# Side-chain swaps in a nanobody against a FlgN family protein

The target is a FlgN family protein from Desulfurobacterium thermolithotrophum.

Target sequence: MDVIKVLENFKSLLIKEKSLLIKGVIDEETTNELSQLEKKKLDILSELSQLDVKALKQYSSLLREIEQLNKEIESLILNNLHFIESILKEIFPERETVYGSDGKNLGEVSIFNRKI

Starting nanobody, numbered sequentially along the chain: QVQLQESGGGLVQAGGSLRLSCAASGSNFRLSTMGWYRQAPGKQRELLASIGIYGKTEYADSVKDRFTISRDNAKNTVYLQINSLKPEDTAVYYCNSKYDPLFGPVEEYWGQGTQVTVSS

The two are predicted to dock like this:
Amino acid sequence: MDVIKVLENFKSLLIKEKSLLIKGVIDEETTNELSQLEKKKLDILSELSQLDVKALKQYSSLLREIEQLNKEIESLILNNLHFIESILKEIFPERETVYGSDGKNLGEVSIFNRKI
Amino acid sequence: QVQLQESGGGLVQAGGSLRLSCAASGSNFRLSTMGWYRQAPGKQRELLASIGIYGKTEYADSVKDRFTISRDNAKNTVYLQINSLKPEDTAVYYCNSKYDPLFGPVEEYWGQGTQVTVSS
Repeated sequence: MDVIKVLENFKSLLIKEKSLLIKGVIDEETTNELSQLEKKKLDILSELSQLDVKALKQYSSLLREIEQLNKEIESLILNNLHFIESILKEIFPERETVYGSDGKNLGEVSIFNRKI
Repeated sequence: QVQLQESGGGLVQAGGSLRLSCAASGSNFRLSTMGWYRQAPGKQRELLASIGIYGKTEYADSVKDRFTISRDNAKNTVYLQINSLKPEDTAVYYCNSKYDPLFGPVEEYWGQGTQVTVSS
């Protein structure tokens, strides 16, 4: 096992997952891609679980980056969906769908910039 | 912590349908894989369906053409639509939640179950 290659691959998966969540596109293709990323992350975690903790300590900086990316992803899942739902209910009552009628997203950038 | 409450069970004739609901309270529902299991008298609990945090579904072969799992993250609720019911589907149906954090132990929770009884 080449530990640094495995960790860099893990980091790249998290960067990709984060970018998909920031875009906020909800369709079958994106859902499948996110689900595939989840599976790949679990596979990497299974590989890493076979290592002695001492073997991982030399990569502490990279592990901290990975941990931070994961925390950002969890925050996006918990807060972004809730925030979007709150905004839609405030502006557009449940009986109306304004952004759906013109096919326009509410603006991934504007909503996420408020959170960021 | 997560608390799970199932509803929607009952007595139904063979060929009928039921929609089971599982309302979750507590944190991390959106980060959890949700599942439905059942246990008939004298048998082991078996996984029927699961739905991931991004909505990917998986089904046991015995039910995949009759059962449909779904989730509503706004209501913290997971559903199981069970169609074309057979007497062998008679069991207690359980909701399950699993949160698998990157750097920590798996957090798993179960509901109390709801009885489904299918008469011939």

All structures here are computed, and the effects on binding are estimates drawn from them that no experiment has tested.

(1) E58D shortens an acidic CDR2 side chain that has no stable contact with the target. The swap is predicted to be harmless but no help, and the starting sequence remains the working design. D58 also finds no partner, although the pose shifts and the backbone of binder Y54 gains a hydrogen bond to target S35.

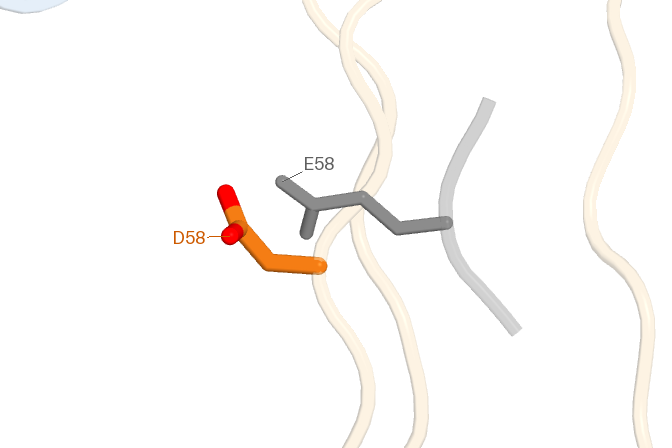
E58D, with no target residue near enough to draw; close-ups show the old side chain in gray, the new one in orange and target residues in blue. Only one of the repeated predictions is pictured each time, with dashes for its possible hydrogen bonds; the text follows the consensus of the predictions, so the two can differ.

(2) K56E reverses the charge of a CDR2 residue that lies against target S35. The variant is a better predicted binder and becomes the working design. E56 still touches S35 but sits near the like charge of target E38, and binder I53 and Y54 lose their packing on target E38 and L21, respectively. These contacts do not explain the gain.

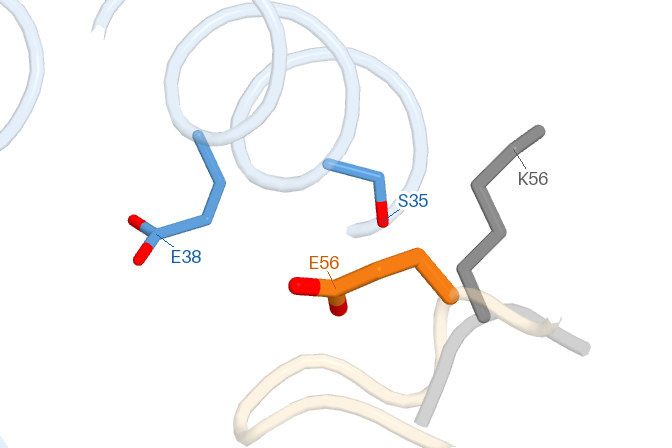
K56E with target S35 and E38.

(3) E56G+E58D removes the side chain beside target S35 and E38 and shortens the unengaged E58. Together the swaps are predicted to be helpful, and both are kept. The G56 backbone hydrogen-bonds to S35, and D58 forms a salt bridge with target K39. In the shifted pose, the binder's I53 backbone bonds to E38 and its V106 meets target N113. Glycine may relieve repulsion and let CDR2 settle closer. E58D made no difference alone, so any benefit from it probably depends on the residue at 56.

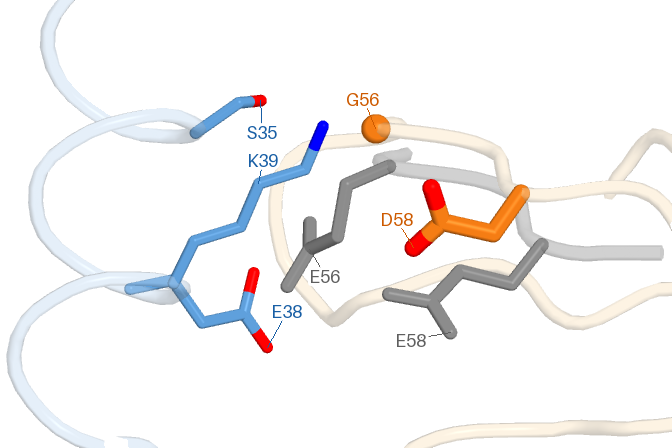
E56G+E58D with target S35, E38 and K39.

(4) P101Q+L102N makes CDR3 more polar. P101 grazes target N70 and E74, while L102 packs on target F10, L45 and N70 and shares a backbone hydrogen bond with F112. Predicted binding is about unchanged, and neither swap is kept. Both new residues touch the target only lightly, and binder G104 loses its backbone bond to target S110. Binder F103 moves from target E67 and I111 to L7, L45 and L48, and this new hydrophobic packing may offset the losses.

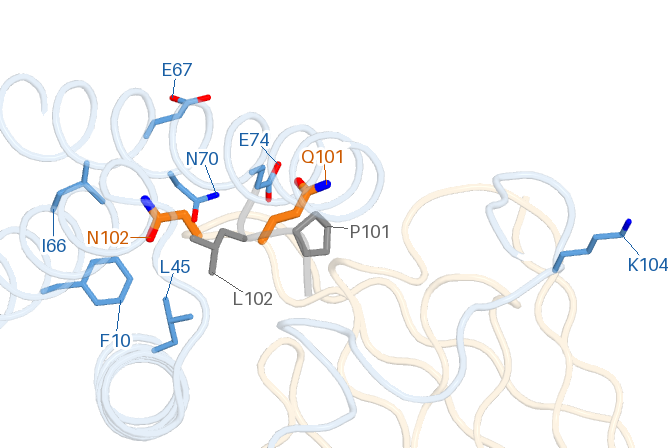
P101Q+L102N with target residues including F10, L45, N70 and E74.

(5) V106Q replaces a CDR3 valine that rests on target N113. The predicted effect is neutral, so the working design stands. Q106 has no lasting contact, and the hydrogen bonds from binder I53 and Y99 to target E38 and E74 are lost. New packing by I53 on E38 and by binder P101 on target L42 may compensate. The N113 contact appears dispensable.

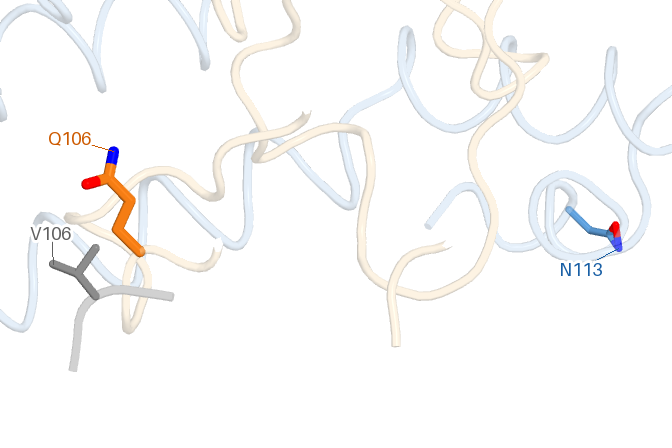
V106Q with target N113.

(6) L102M+Y109V changes the leucine on target F10, L45 and N70, along with a CDR3 tyrosine that only brushes target D102. The pair is predicted to be harmless, brings no gain and is dropped. M102 retains F10 and N70, while V109 has no stable contact. The binder's backbone bonds to target F112 and S110 both disappear, which suggests that the loop has more than one workable arrangement.

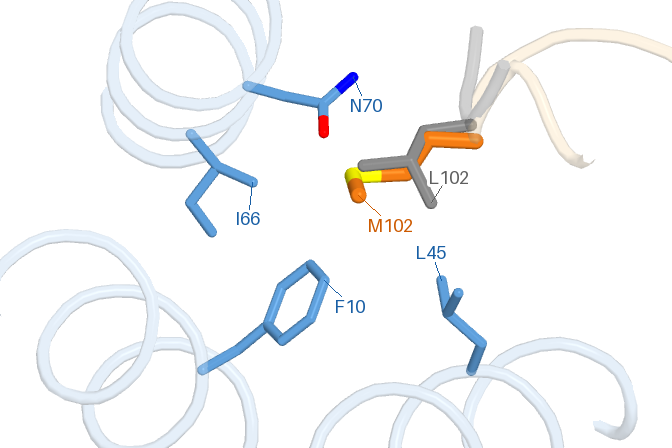
L102M with target F10, L45, I66 and N70.

(7) T57K+L102A alters a CDR2 threonine that grazes target K39 and trims the same leucine on target F10, L45 and N70. The result is a better predicted binder, which becomes the working design. K57 has no steady partner. A102 gives up the leucine's packing but keeps the backbone bond to target F112 and now packs against that residue. Binder D100 picks up target L45, and binder I53 packs on target E38. A small side chain may seat CDR3 better against F112, though neither swap is tested alone.

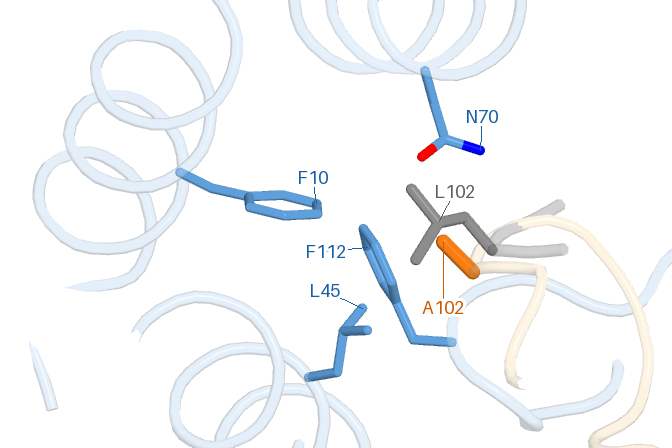
L102A with target F10, L45, N70 and F112.

(8) D58E+F103L lengthens the partner of target K39 and shrinks the CDR3 ring that packs among target L63, I66, E67, I111 and F112. The combination is predicted to be harmful and is set aside. E58 preserves the salt bridge, but L103 reaches only L63 and E67 in a shifted pose. The lost packing is the likelier cause, since the larger ring spans both the helix and the target's C-terminal segment, but D58E may contribute.

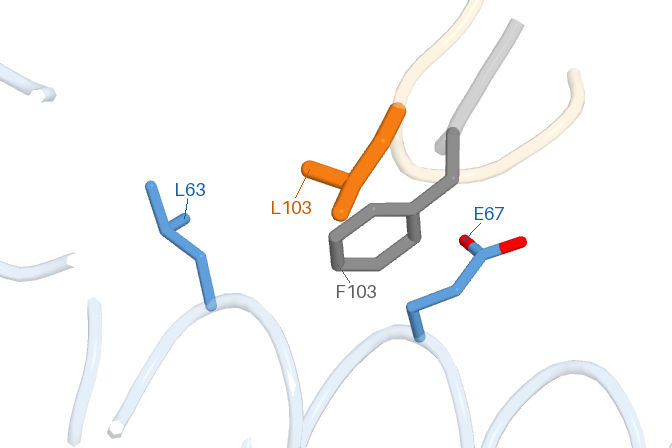
F103L with target L63 and E67, the old binder laid onto the new pose.

(9) I53V+A102P changes the CDR2 residue that packs on and bonds to target E38, and the alanine paired with target F112. This variant is a poorer predicted binder and is not kept. V53 holds both E38 interactions and adds target I77. P102, which has no backbone NH to donate, leaves F112 for target F10, L45 and N70. Proline may constrain the loop unfavorably, but the swaps are not separated, and earlier variants lose the F112 bond at no net cost.

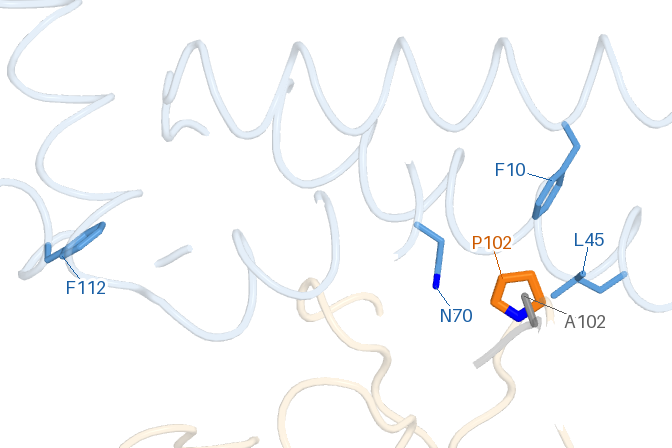
A102P with target F10, L45, N70 and F112.

(10) R30S+Y99R replaces a CDR1 arginine lying on target L78 and a CDR3 tyrosine that packs on and hydrogen-bonds to target E74. The model rates the pair harmful to binding, and the working design is unchanged. S30 only skims target I77, and R99 makes no stable contact despite a charge that could suit E74. The pose shifts, bringing binder D100 near the like charge of target E38. Lost packing at either swapped position could be responsible.

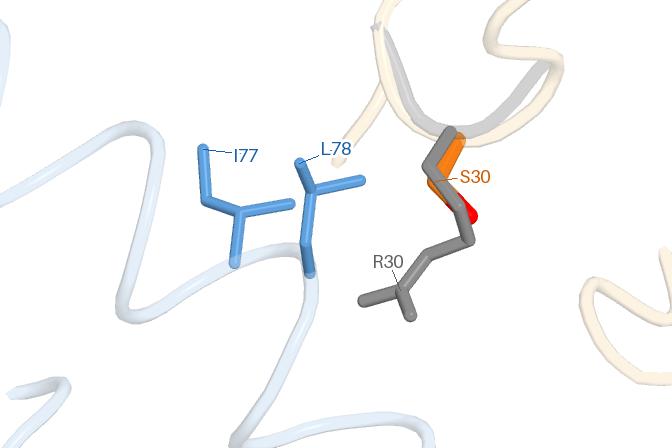
R30S with target I77 and L78, the old binder laid onto the new pose.

(11) F103I+G104I puts branched side chains in place of the ring on target L63, I66, E67, I111 and F112 and the glycine whose backbone bonds to target S110. The variant is a far poorer predicted binder and is discarded. I103 packs on target F10, L63 and I66, and I104 has no steady contact. Both positions thus lose hold of the target's C-terminal segment, which may account for the size of the drop.

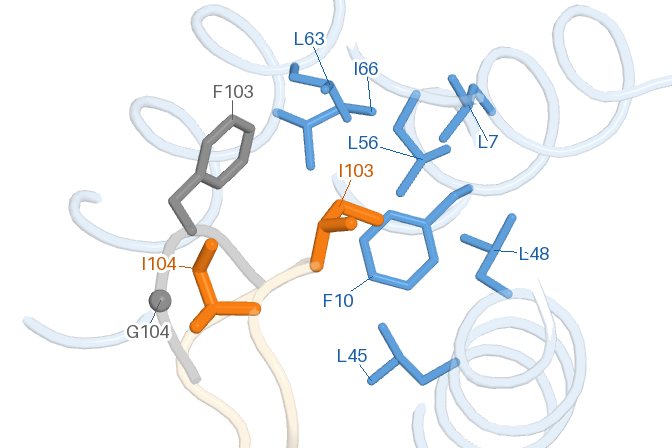
F103I+G104I with target residues including F10, L63 and I66, the old binder laid onto the new pose.

(12) G104Q changes only the glycine bonded to target S110. It is predicted to be harmful, so glycine stays. Q104 loses that bond and gains no stable contact, while binder F103 leaves target E67 and picks up L48. Because variants 4 and 6 lose the same bond without a net penalty, the cost may lie in adding a side chain where the loop needs glycine's small size or backbone freedom.

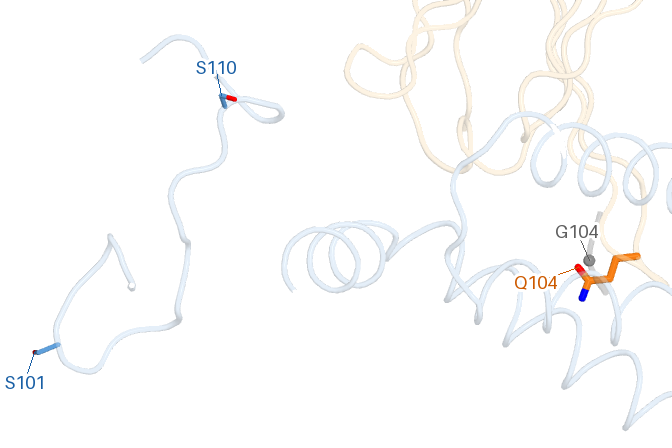
G104Q with target S101 and S110.

(13) Y54V+G104L swaps that glycine again, together with the CDR2 tyrosine that hydrogen-bonds to target E17 and packs on E17, L21, L34, S35, E38 and I77. The outcome is a much poorer predicted binder, and both swaps are rejected. The model finds no reliable pose, so new contacts cannot be assigned. Valine lacks the tyrosine's reach and hydroxyl, and leucine may disturb CDR3 as glutamine seems to.

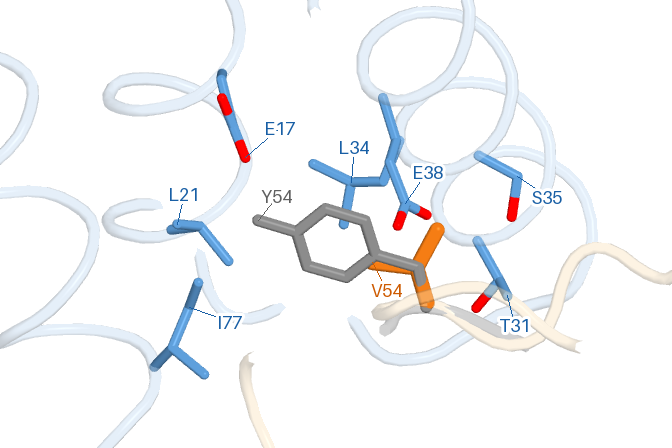
Y54V with target residues including E17, L21, L34 and I77, the variant laid onto the earlier design's pose.

(14) R30W+L31W places large rings in CDR1, where R30 touches target L78 and L31 packs on target E74, I77 and L78. The pair is predicted to be very harmful and is not carried forward. No binding arrangement is modeled with confidence. Adjacent tryptophans may be too bulky to lie against this helix, although the share of each is unknown.

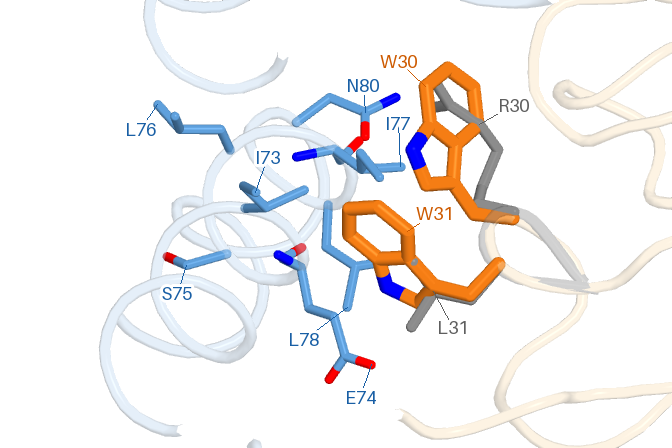
R30W+L31W with target residues including E74, I77 and L78, the variant laid onto the earlier design's pose.

(15) Y54L+D58E replaces the tyrosine that reaches across target E17, L21, L34, S35, E38 and I77, and lengthens the acid paired with target K39. This is a far poorer predicted binder, and the working design stands. The pose is again too uncertain to read. Since E58 can form the salt bridge in variant 8, suspicion falls mainly on losing Y54, whose ring and hydrogen bond leucine cannot reproduce.

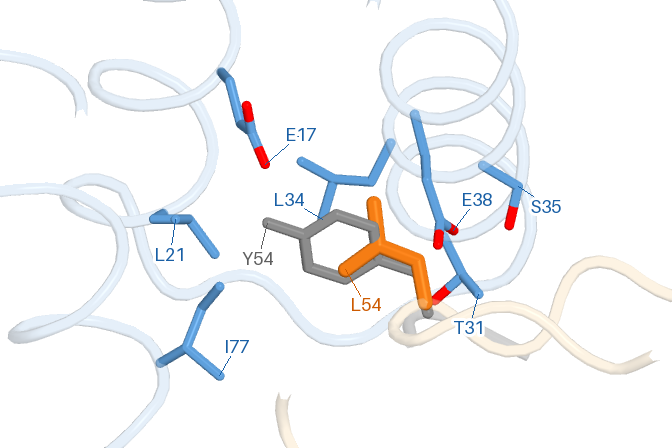
Y54L with target residues including E17, L21, L34 and I77, the variant laid onto the earlier design's pose.

(16) Y99K+P101A changes the tyrosine on target E74 and the proline whose backbone bonds to target N70. The swaps are predicted to be harmful together and are dropped. K99 finds no stable partner, and A101 only brushes target L42 and L45. Binder F103 slips off target L63 and I66, and binder D100 approaches target E38. The tyrosine and the rigid proline may both help hold CDR3 in place.

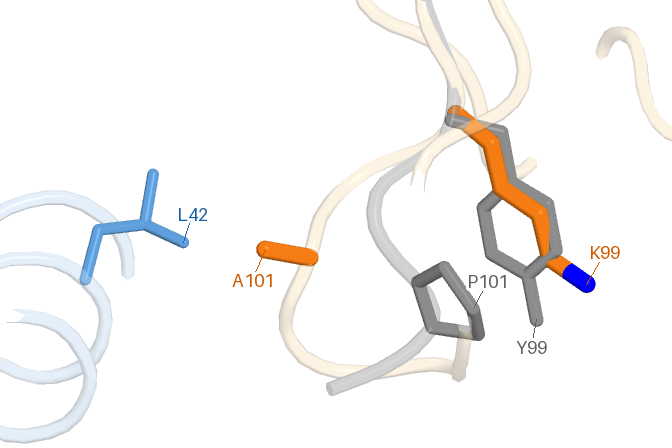
Y99K+P101A with target L42, the old binder laid onto the new pose.

(17) Y99K+A102L again replaces the tyrosine on target E74, and restores leucine at the position paired with target F112. The variant is a poorer predicted binder and is not adopted. K99 remains unengaged, while L102 leaves F112, packs on target F10, K41, L42 and L45, and bonds through its backbone to N70. As in variants 10 and 16, binder D100 ends up near target E38 and binder F103 loses target L63. This recurring pattern suggests that a basic residue at 99 displaces the loop, although that change is never tested alone.

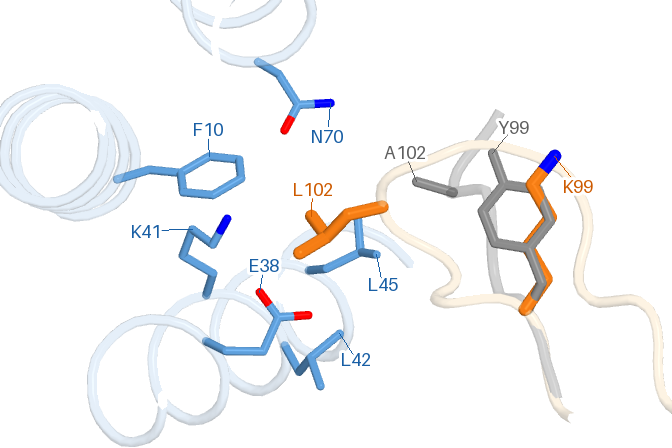
Y99K+A102L with target F10, E38, K41, L42, L45 and N70.

The best design overall is variant 7, which carries K56G+T57K+E58D+L102A relative to the start. It is a far better predicted binder than the starting nanobody, and its interface is modeled with confidence.

Final sequence: QVQLQESGGGLVQAGGSLRLSCAASGSNFRLSTMGWYRQAPGKQRELLASIGIYGGKDYADSVKDRFTISRDNAKNTVYLQINSLKPEDTAVYYCNSKYDPAFGPVEEYWGQGTQVTVSS

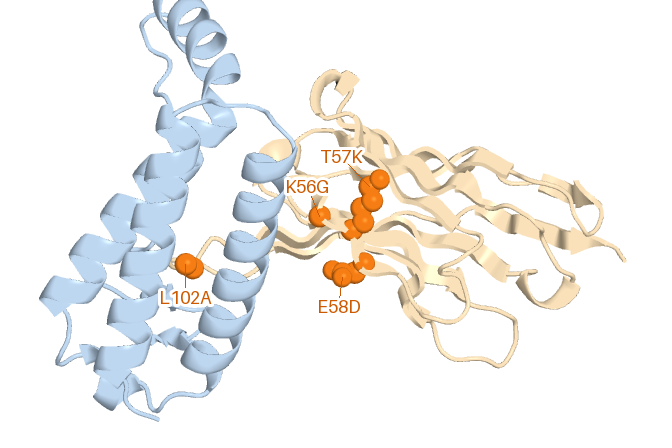
The final complex, with the target in pale blue, the binder in pale orange and the side chains that differ from the start as orange spheres.

Against this target, the predictions favor a CDR2 with tyrosine at binder position 54, bonding to target E17 and covering the surface around L21, L34 and I77. They also favor the combination of glycine at 56, whose backbone meets target S35, and aspartate at 58 opposite target K39. In CDR1, the favored design keeps R30 and L31 against the target helix bearing I77 and L78.

In CDR3, the predictions favor tyrosine at 99 on target E74, proline at 101 by target N70, and phenylalanine at 103 spanning target L63, I66, I111 and F112. Alanine at 102 and glycine at 104 let the loop's backbone pair with target F112 and S110. Binder positions 102, 106 and 109 tolerate some substitution.

The predictions argue against adding a side chain at binder position 104. On the evidence of paired swaps, they also disfavor aliphatic replacements for Y54 or F103, basic residues at 99, proline at 102, and tryptophans at both 30 and 31.